Substitutions in a minibinder against citrate lyase holo-[acyl-carrier protein] synthase

The starting design was a three-helix minibinder of 64 residues, directed at the Clostridiaceae enzyme. All structures and outcomes here were computed from modelled interfaces, and none was measured.

Target: MENKKTNETFVMPVKQVHPKMTKEMYEKLVNYRVKKCETIEKLHHTYNLPVITIRANYPGILKNNETTRFVIEEIGKTFDAFFHDKMLAEETYDTPEGPTTFYVLSGDARTLKENAVFIEQNHELGRFVDIDVYDIDEEYAITRFELHYEPRKCFLCDKSAKECSQNKTHSVEELIAFMEERVKEYIRNKE

Starting binder: MSLLNELLSIPELIRSAKKEGIDVEEIAKKFMKFLKRSIKKANKKEKKFYKAVYETIKKELGRE

Predicted structure:
């Protein structure tokens, strides 16, 4: 049996070079974050209701890809099933931060955030998205902390995602492989 | 208004770009122009935050 390639673990390529962000990519990110703020303000003004964003969390810099688009689509199906009767607007974009869907929902913003955390924690692909809730007249998105939830966990270990990212505890390739394997497993299990 | 969550992330992006050896002057100038426009439209509380972010970028860009 010569199968050295296991399905269990990501094998880090010895010679693979991870691409670096370019000046143009940084410019697009800054411009997008400004535009995101303007978009949320416009939606708040138009609807006078909370805005929700769902964004795929891809570890690599090429964030708009088949895996991230699939994740956003699948999470979107669950989100639609939970909130269809409260949904006033829904638009999905390929953004410099990856595929992102913007929603306008009627409802209490804190309750919407509790439901968002439920999806992030219980959907098989939920750990691969950030669901943010922006209430009208609020300066910040509602946080997990203010609702007494634990921070997001790392893909690969028990530490927080923020701690592992800041310390670069895991290689980008390990994180990508984990996400891609989980998505493949999810597809197989759905038949 | 939910601007401040996204605005607070931009200085970190500029610092990251600078650490990677990227010339951030043009990126920072464009963002500072946005901040100046936003200060003109902002309420008193928002103005304080926009001004603080503006000074952070100015410091990151220059030696002062």
């Amino acid at each position: 049996m010569e199968n050295k390639k296991t399905n269990e673990t990501f094998v880090m390529p010895v010679k693979q070079v991870h691409p670096k962000m370019t000046k143009e990519m940084y410019e697009k990110l800054v411009n997008y974050r400004v535009k995101k703020c303007e978009t949320i303000e416009k939606l708040h003004h138009t609807y006078n209701l909370p805005v929700i964003t769902i964004r795929a969390n891809y570890p690599g810099i090429l964030k708009n890809n088949e895996t991230t688009r699939f994740v956003i689509e699948e999470i979107g199906k669950t989100f639609d099933a939970f909130f269809h009767d409260k949904m006033l607007a829904e638009e999905t974009y390929d953004t410099p931060e990856g595929p992102t869907t913007f929603y306008v929902l009627s409802g209490d913003a804190r309750t919407l955030k509790e439901n968002a955390v439920f999806i992030e924690q219980n959907h098989e692909l939920g750990r691969f998205v950030d669901i943010d809730v922006y209430d009208i007249d609020e300066e910040y998105a509602i946080t997990r902390f203010e609702l007494h939830y634990e921070p997001r966990k790392c893909f690969l270990c028990d530490k927080s995602a923020k701690e592992c990212s800041q310390n670069k505890t895991h290689s980008v390739e390990e994180l990508i492989a984990f996400m891609e394997e989980r998505v493949k497993e999810y597809i197989r299990n759905k038949e | 208004m939910s601007l401040l969550n996204e605005l607070l992330s931009i200085p970190e992006l500029i610092r990251s770009a600078k650490k990677e050896g990227i010339d951030v002057e043009e990126i920072a100038k464009k963002f500072m122009k946005f901040l100046k426009r936003s200060i003109k439209k902002a309420n008193k509380k928002e103005k304080k935050f926009y001004k603080a972010v503006y000074e952070t970028i100015k410091k990151e860009l220059g030696r002062e």

The binder's first two helices lay along the target helix running from K23 to E41, with binder L3, I10, L13, I27, F31 and F34 supplying hydrophobic contact. At one end, the binder's N-terminus made backbone hydrogen bonds to the target loop at E138 and E139. At the other, binder S16, A17, E20 and I22 surrounded target Y26. Each round altered the parent, meaning the best design so far.

Round 1 made L4F and E6W. Binder L4 had touched target E139 and Y140, while E6 lay against K36 and C37, formed a salt bridge with K36 and hydrogen-bonded to Y134, close to the like charge of E97. The pair was predicted to impair binding severely, and no reliable pose emerged. Tryptophan cannot replace that salt bridge, though either bulky ring may have contributed.

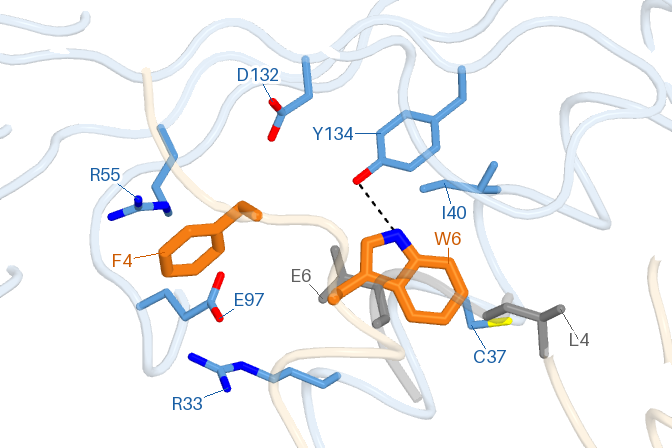
E6W and L4F near target R33, C37, E97 and Y134, with old side chains gray, new ones orange and target residues blue. Each close-up shows one of several predicted models, with close polar atoms joined by dashes; the text goes by what most predictions agree on, which may be fewer bonds.

Round 2 made I22F and K36E. Binder I22 had rested on target K23 and Y26; binder K36 had no persistent contact. The variant was predicted to bind more tightly and became the parent. F22 added target T22, and binder L13 reached V30, although binder E20 lost its hydrogen bond to Y26 and binder E26 its salt bridge to K23. The larger side chain plausibly covered this end better, but E36, still off the interface, could have helped indirectly.

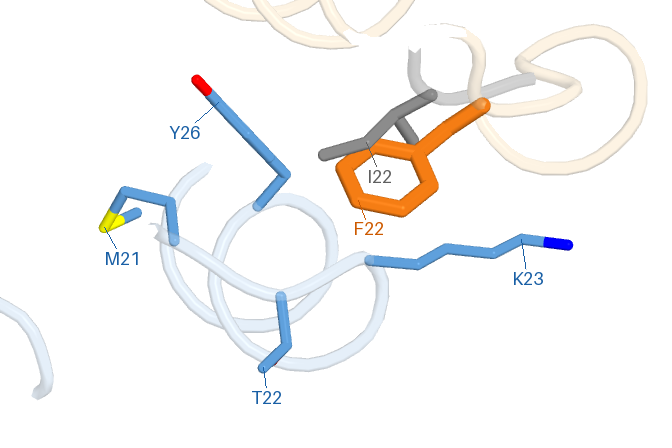
I22F beside target M21, T22, K23 and Y26.

Round 3 made E6A and F22W, replacing the binder's partner for target K36 and Y134 and its ring against T22, K23 and Y26. The complex was predicted to form far less readily, with no dependable placement. As in round 1, removal of the carboxylate was a suspect, though tryptophan may also have been too large.

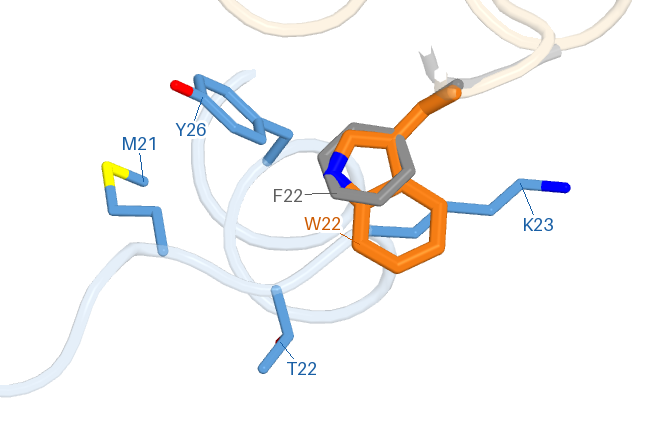
F22W with target M21, T22, K23 and Y26.

Round 4 made L7M and A17Y. Binder L7 had touched target C37, and A17 had touched Y26. In silico, affinity declined steeply and the pose became uncertain. An alanine in direct contact often leaves little room, so tyrosine may have crowded Y26.

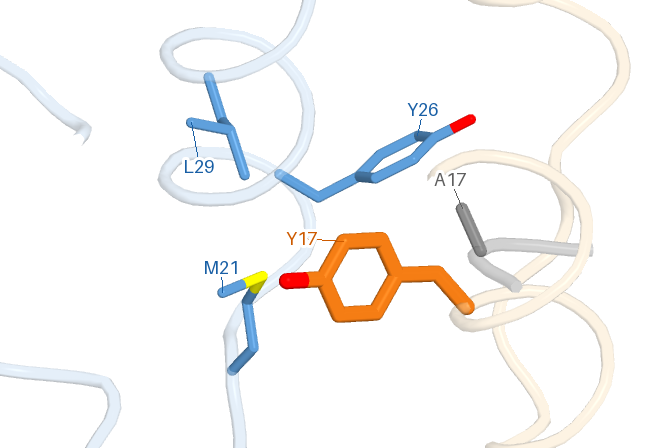
A17Y near target M21, Y26 and L29.

Round 5 made L4H and F22L, at the binder's contacts with target E139 and Y140 and with T22, K23 and Y26, respectively. The variant was expected to bind about as before, and the parent stayed. H4 kept the leucine's contacts, including its backbone hydrogen bond to E139, and L22 gave up only T22. An aromatic ring was apparently not essential at position 22.

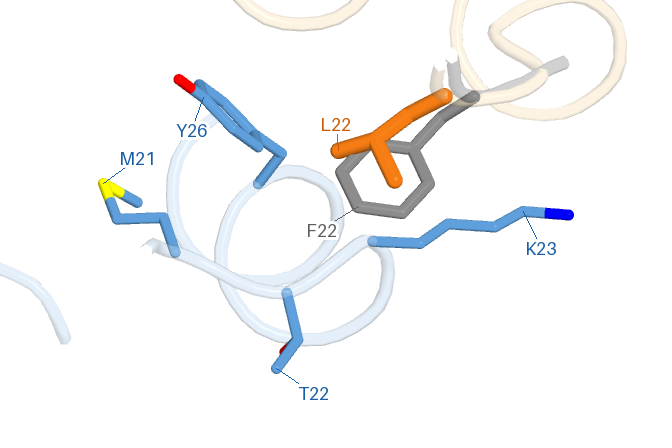
F22L against target M21, T22, K23 and Y26.

Round 6 made F34V and K45R. Binder F34 had spanned target V34 and E38, and K45 had lain against E139 in a salt bridge. The combination was predicted to disfavor binding. The valine no longer reached E38, and the arginine kept the salt bridge without the packing, so reduced surface contact was a likely cause.

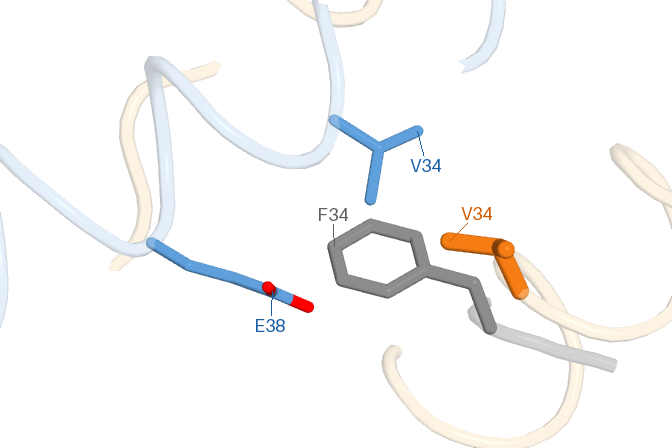
Binder F34V opposite target V34 and E38.

Round 7 made E20D and F34Y. Binder E20 had leaned on target Y26, and F34 on V34 and E38. This pair was predicted to improve binding and was carried forward. D20 restored a hydrogen bond to Y26, while Y34 kept both ring contacts. The shorter acid may have been better positioned, and a hydroxyl may suit the acidic surroundings of target E38, but their contributions were not separated.

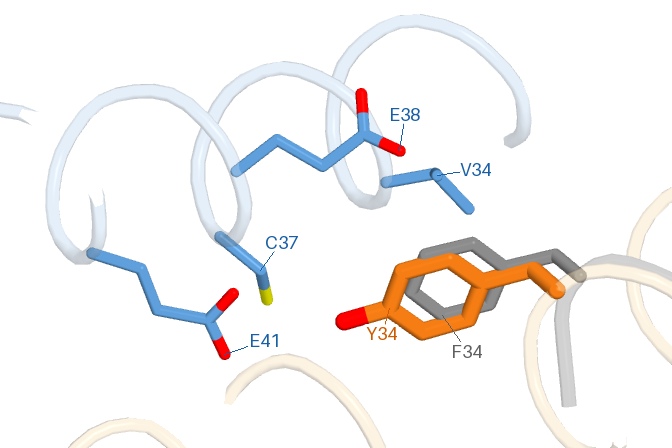
Binder F34Y alongside target V34, C37, E38 and E41.

Round 8 made S2Q, F22Q and K45H. Binder S2 had touched target Y134 and Y140 and bonded to the E138 backbone, F22 had covered T22, K23 and Y26, and K45 had paired with E139. Predicted binding was much looser. Q2 traded its contacts for a hydrogen bond to target E41, Q22 bonded to the M21 and K23 backbone, and H45 hydrogen-bonded to E139. Binder Y34 also lost E38. The new polar contacts apparently did not repay the lost backbone pairing, hydrophobic cover and salt bridge.

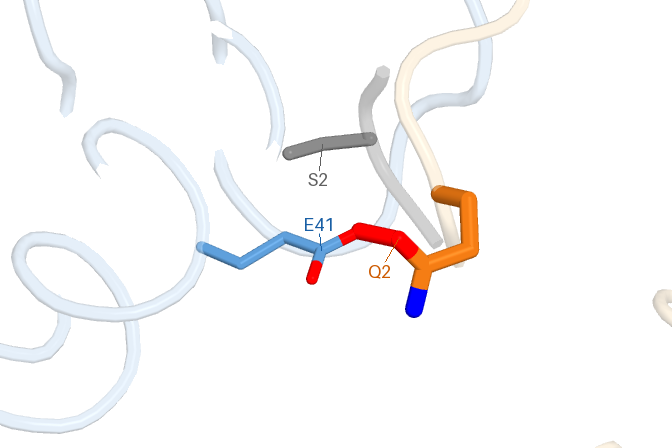
S2Q near target E41, with the old binder laid onto the new pose.

Round 9 made M1I and A17K. Binder M1 had a backbone hydrogen bond to target E139, and A17 sat against Y26. The modelled complex formed far less readily and had no trustworthy pose. Crowding at position 17 would fit both this and round 4, although M1I could not be excluded.

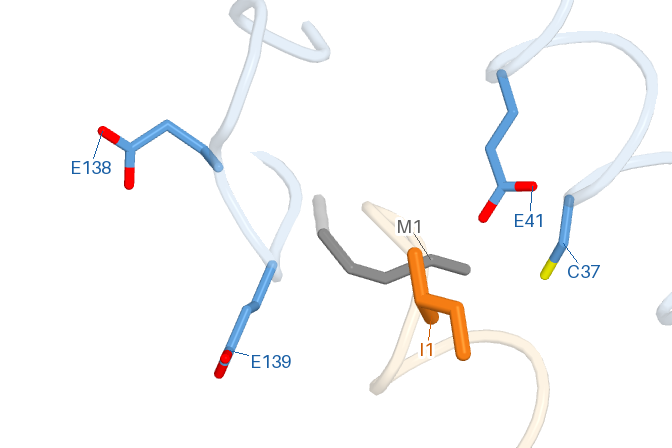
M1I near target C37, E41, E138 and E139.

Round 10 made N5L, I10V and A17E. Binder N5 had grazed target Y140, I10 had rested on V30 and R33, and A17 on Y26. Computed affinity fell sharply, again without a settled pose. Position 17 had once more been enlarged, but shortening I10 could also have loosened the middle of the interface.

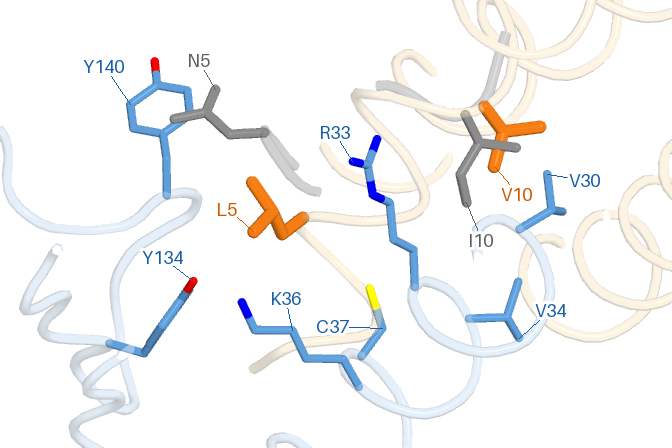
N5L and I10V near target V30, R33, V34 and Y140, with the variant laid onto the earlier design's pose.

Round 11 made L7M and S16L, where the binder had touched target C37 and Y26, respectively. The variant was expected to bind less readily. Both new residues kept those partners, so the contacts did not explain the decline. Because a pose survived with M7, A17Y became the likelier cause of the collapse in round 4.

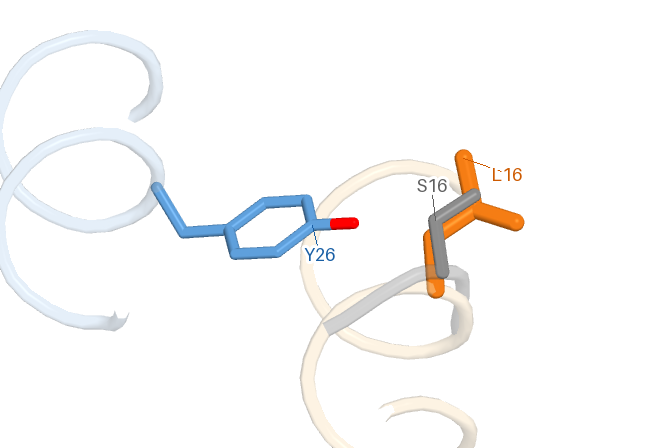
S16L next to target Y26.

Round 12 made L4M, F31Y and R37K. Binder L4 had bonded to the target E139 backbone and touched Y140, F31 had rested on V34, and R37 had brushed E38. Together they were predicted to disfavor binding strongly. M4 and Y31 kept the earlier partners, M4 added packing with E139, and K37 lost its marginal contact. These small changes left the drop unexplained, though a hydroxyl at position 31 might be costly in hydrophobic surroundings.

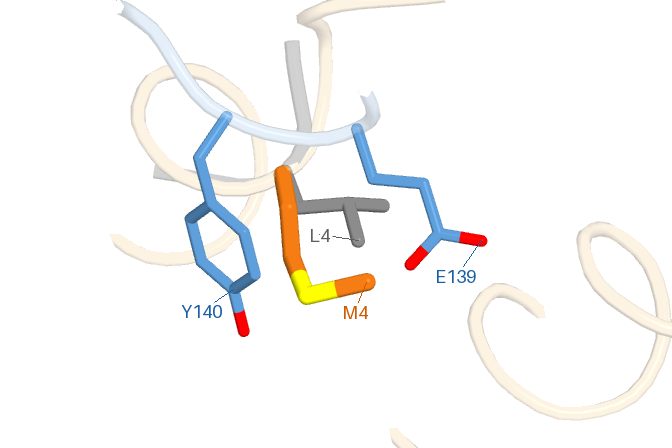
L4M beside target E139 and Y140.

Round 13 made M1W and Y34K. Binder M1 had bonded to the target E139 backbone, and Y34 had covered V34 and E38. The pair was predicted to impair binding. W1 lost the hydrogen bond and only skimmed E41, while K34 kept target V34 and formed a salt bridge with E38. That charge pair apparently could not offset losing the ring, the terminal bond or both.

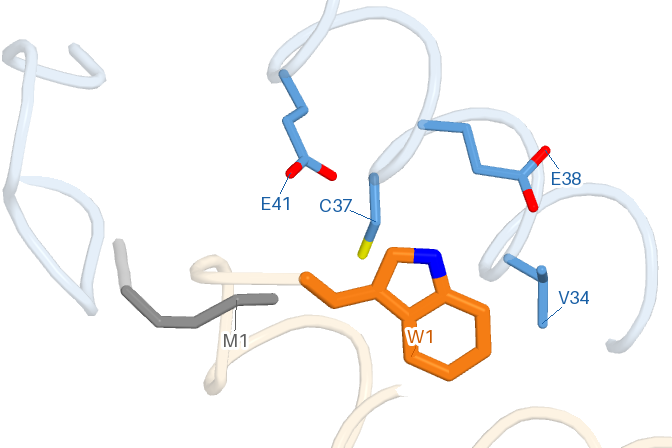
M1W near target V34, C37, E38 and E41, with the old binder laid onto the new pose.

Round 14 made S16Q, K33R and E46K. Binder S16 had touched target Y26, while K33 and E46 had no lasting contacts. The variant was predicted to be tighter and became the parent. Q16 stayed on Y26, binder R33 remained off the interface, and K46 formed a salt bridge with target E139. Binder M1 gained target D132 and Y134, and S9 gained a backbone hydrogen bond with target R33. Reversing a charge near an acidic loop was the most plausible benefit, though it was not tested alone.

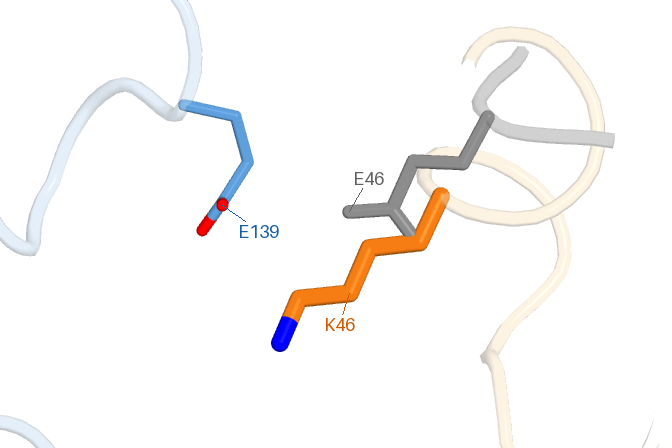
E46K opposite target E139.

Round 15 made L4I and K45R. Binder L4 had held the target E139 backbone and touched Y140; K45 by now had no stable partner. The complex was predicted to form about as readily, so the parent was retained. I4 kept only a faint contact with E139 and binder L13 lost target R33, while R45 lay against E139 in a salt bridge. Gain and loss may have cancelled.

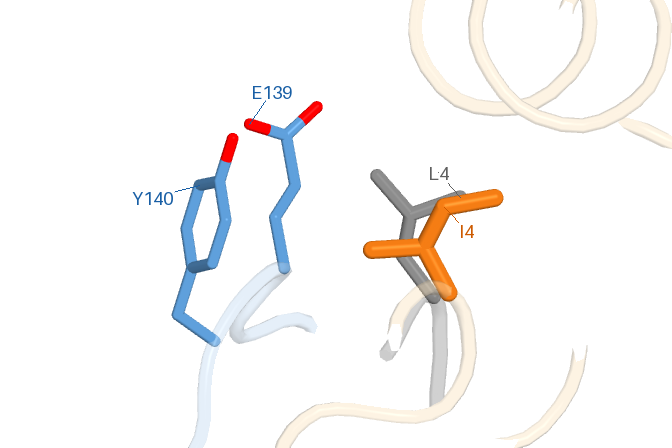
L4I by target E139 and Y140.

Round 16 made L4I and E6D. Binder L4 had engaged target E139 and Y140, and E6 had engaged K36, C37 and Y134. In silico, affinity declined. I4 touched E139 without the backbone bond, and D6 kept the salt bridge and hydrogen bond but no longer packed against K36 and C37. Binder M1, L3 and S9 also lost contacts. The shorter acid may have shifted the helix, although L4I, here without R45, could share responsibility.

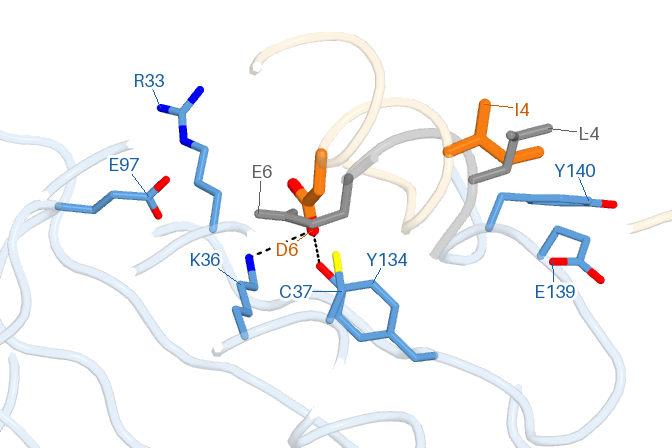
E6D and L4I among target K36, C37, Y134, E139 and Y140.

The best design came from round 14 and carried S16Q, E20D, I22F, K33R, F34Y, K36E and E46K. It had a confidently modelled interface and was predicted to bind far better than the start.

Final binder: MSLLNELLSIPELIRQAKKDGFDVEEIAKKFMRYLERSIKKANKKKKKFYKAVYETIKKELGRE

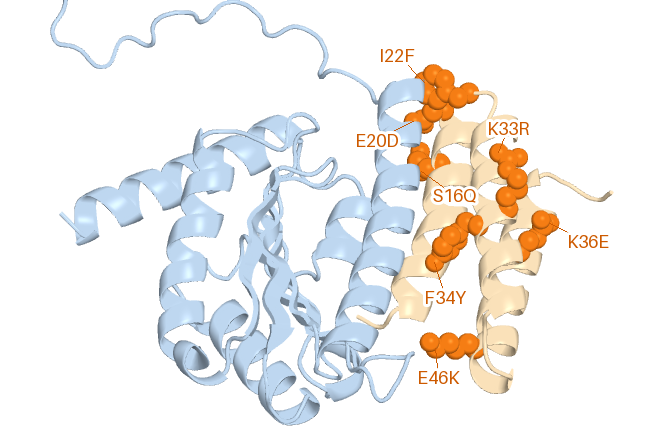
The final complex, with the target pale blue, the binder pale orange and side chains that differ from the start as orange spheres.

For this target, the predictions favor a hydrophobic strip of binder L3, L7, I10, L13, I27 and F31 along the helix bearing target V30, V34 and C37, extended by an aromatic residue at binder position 34. Around target Y26, they favor alanine at binder 17, a hydrogen-bonding aspartate at 20, and phenylalanine or perhaps leucine at 22. At the other end, they favor glutamate at binder 6 for target K36 and Y134, N-terminal backbone pairing with E139, and a positive residue such as K46 facing that acid.

Since substitutions always came in groups, the cautions are inferences. The predictions argue against enlarging binder A17, replacing E6, disturbing M1 or S2, and trading the hydrophobic cover at positions 22 and 34 for flexible polar side chains, even ones that add a hydrogen bond or salt bridge.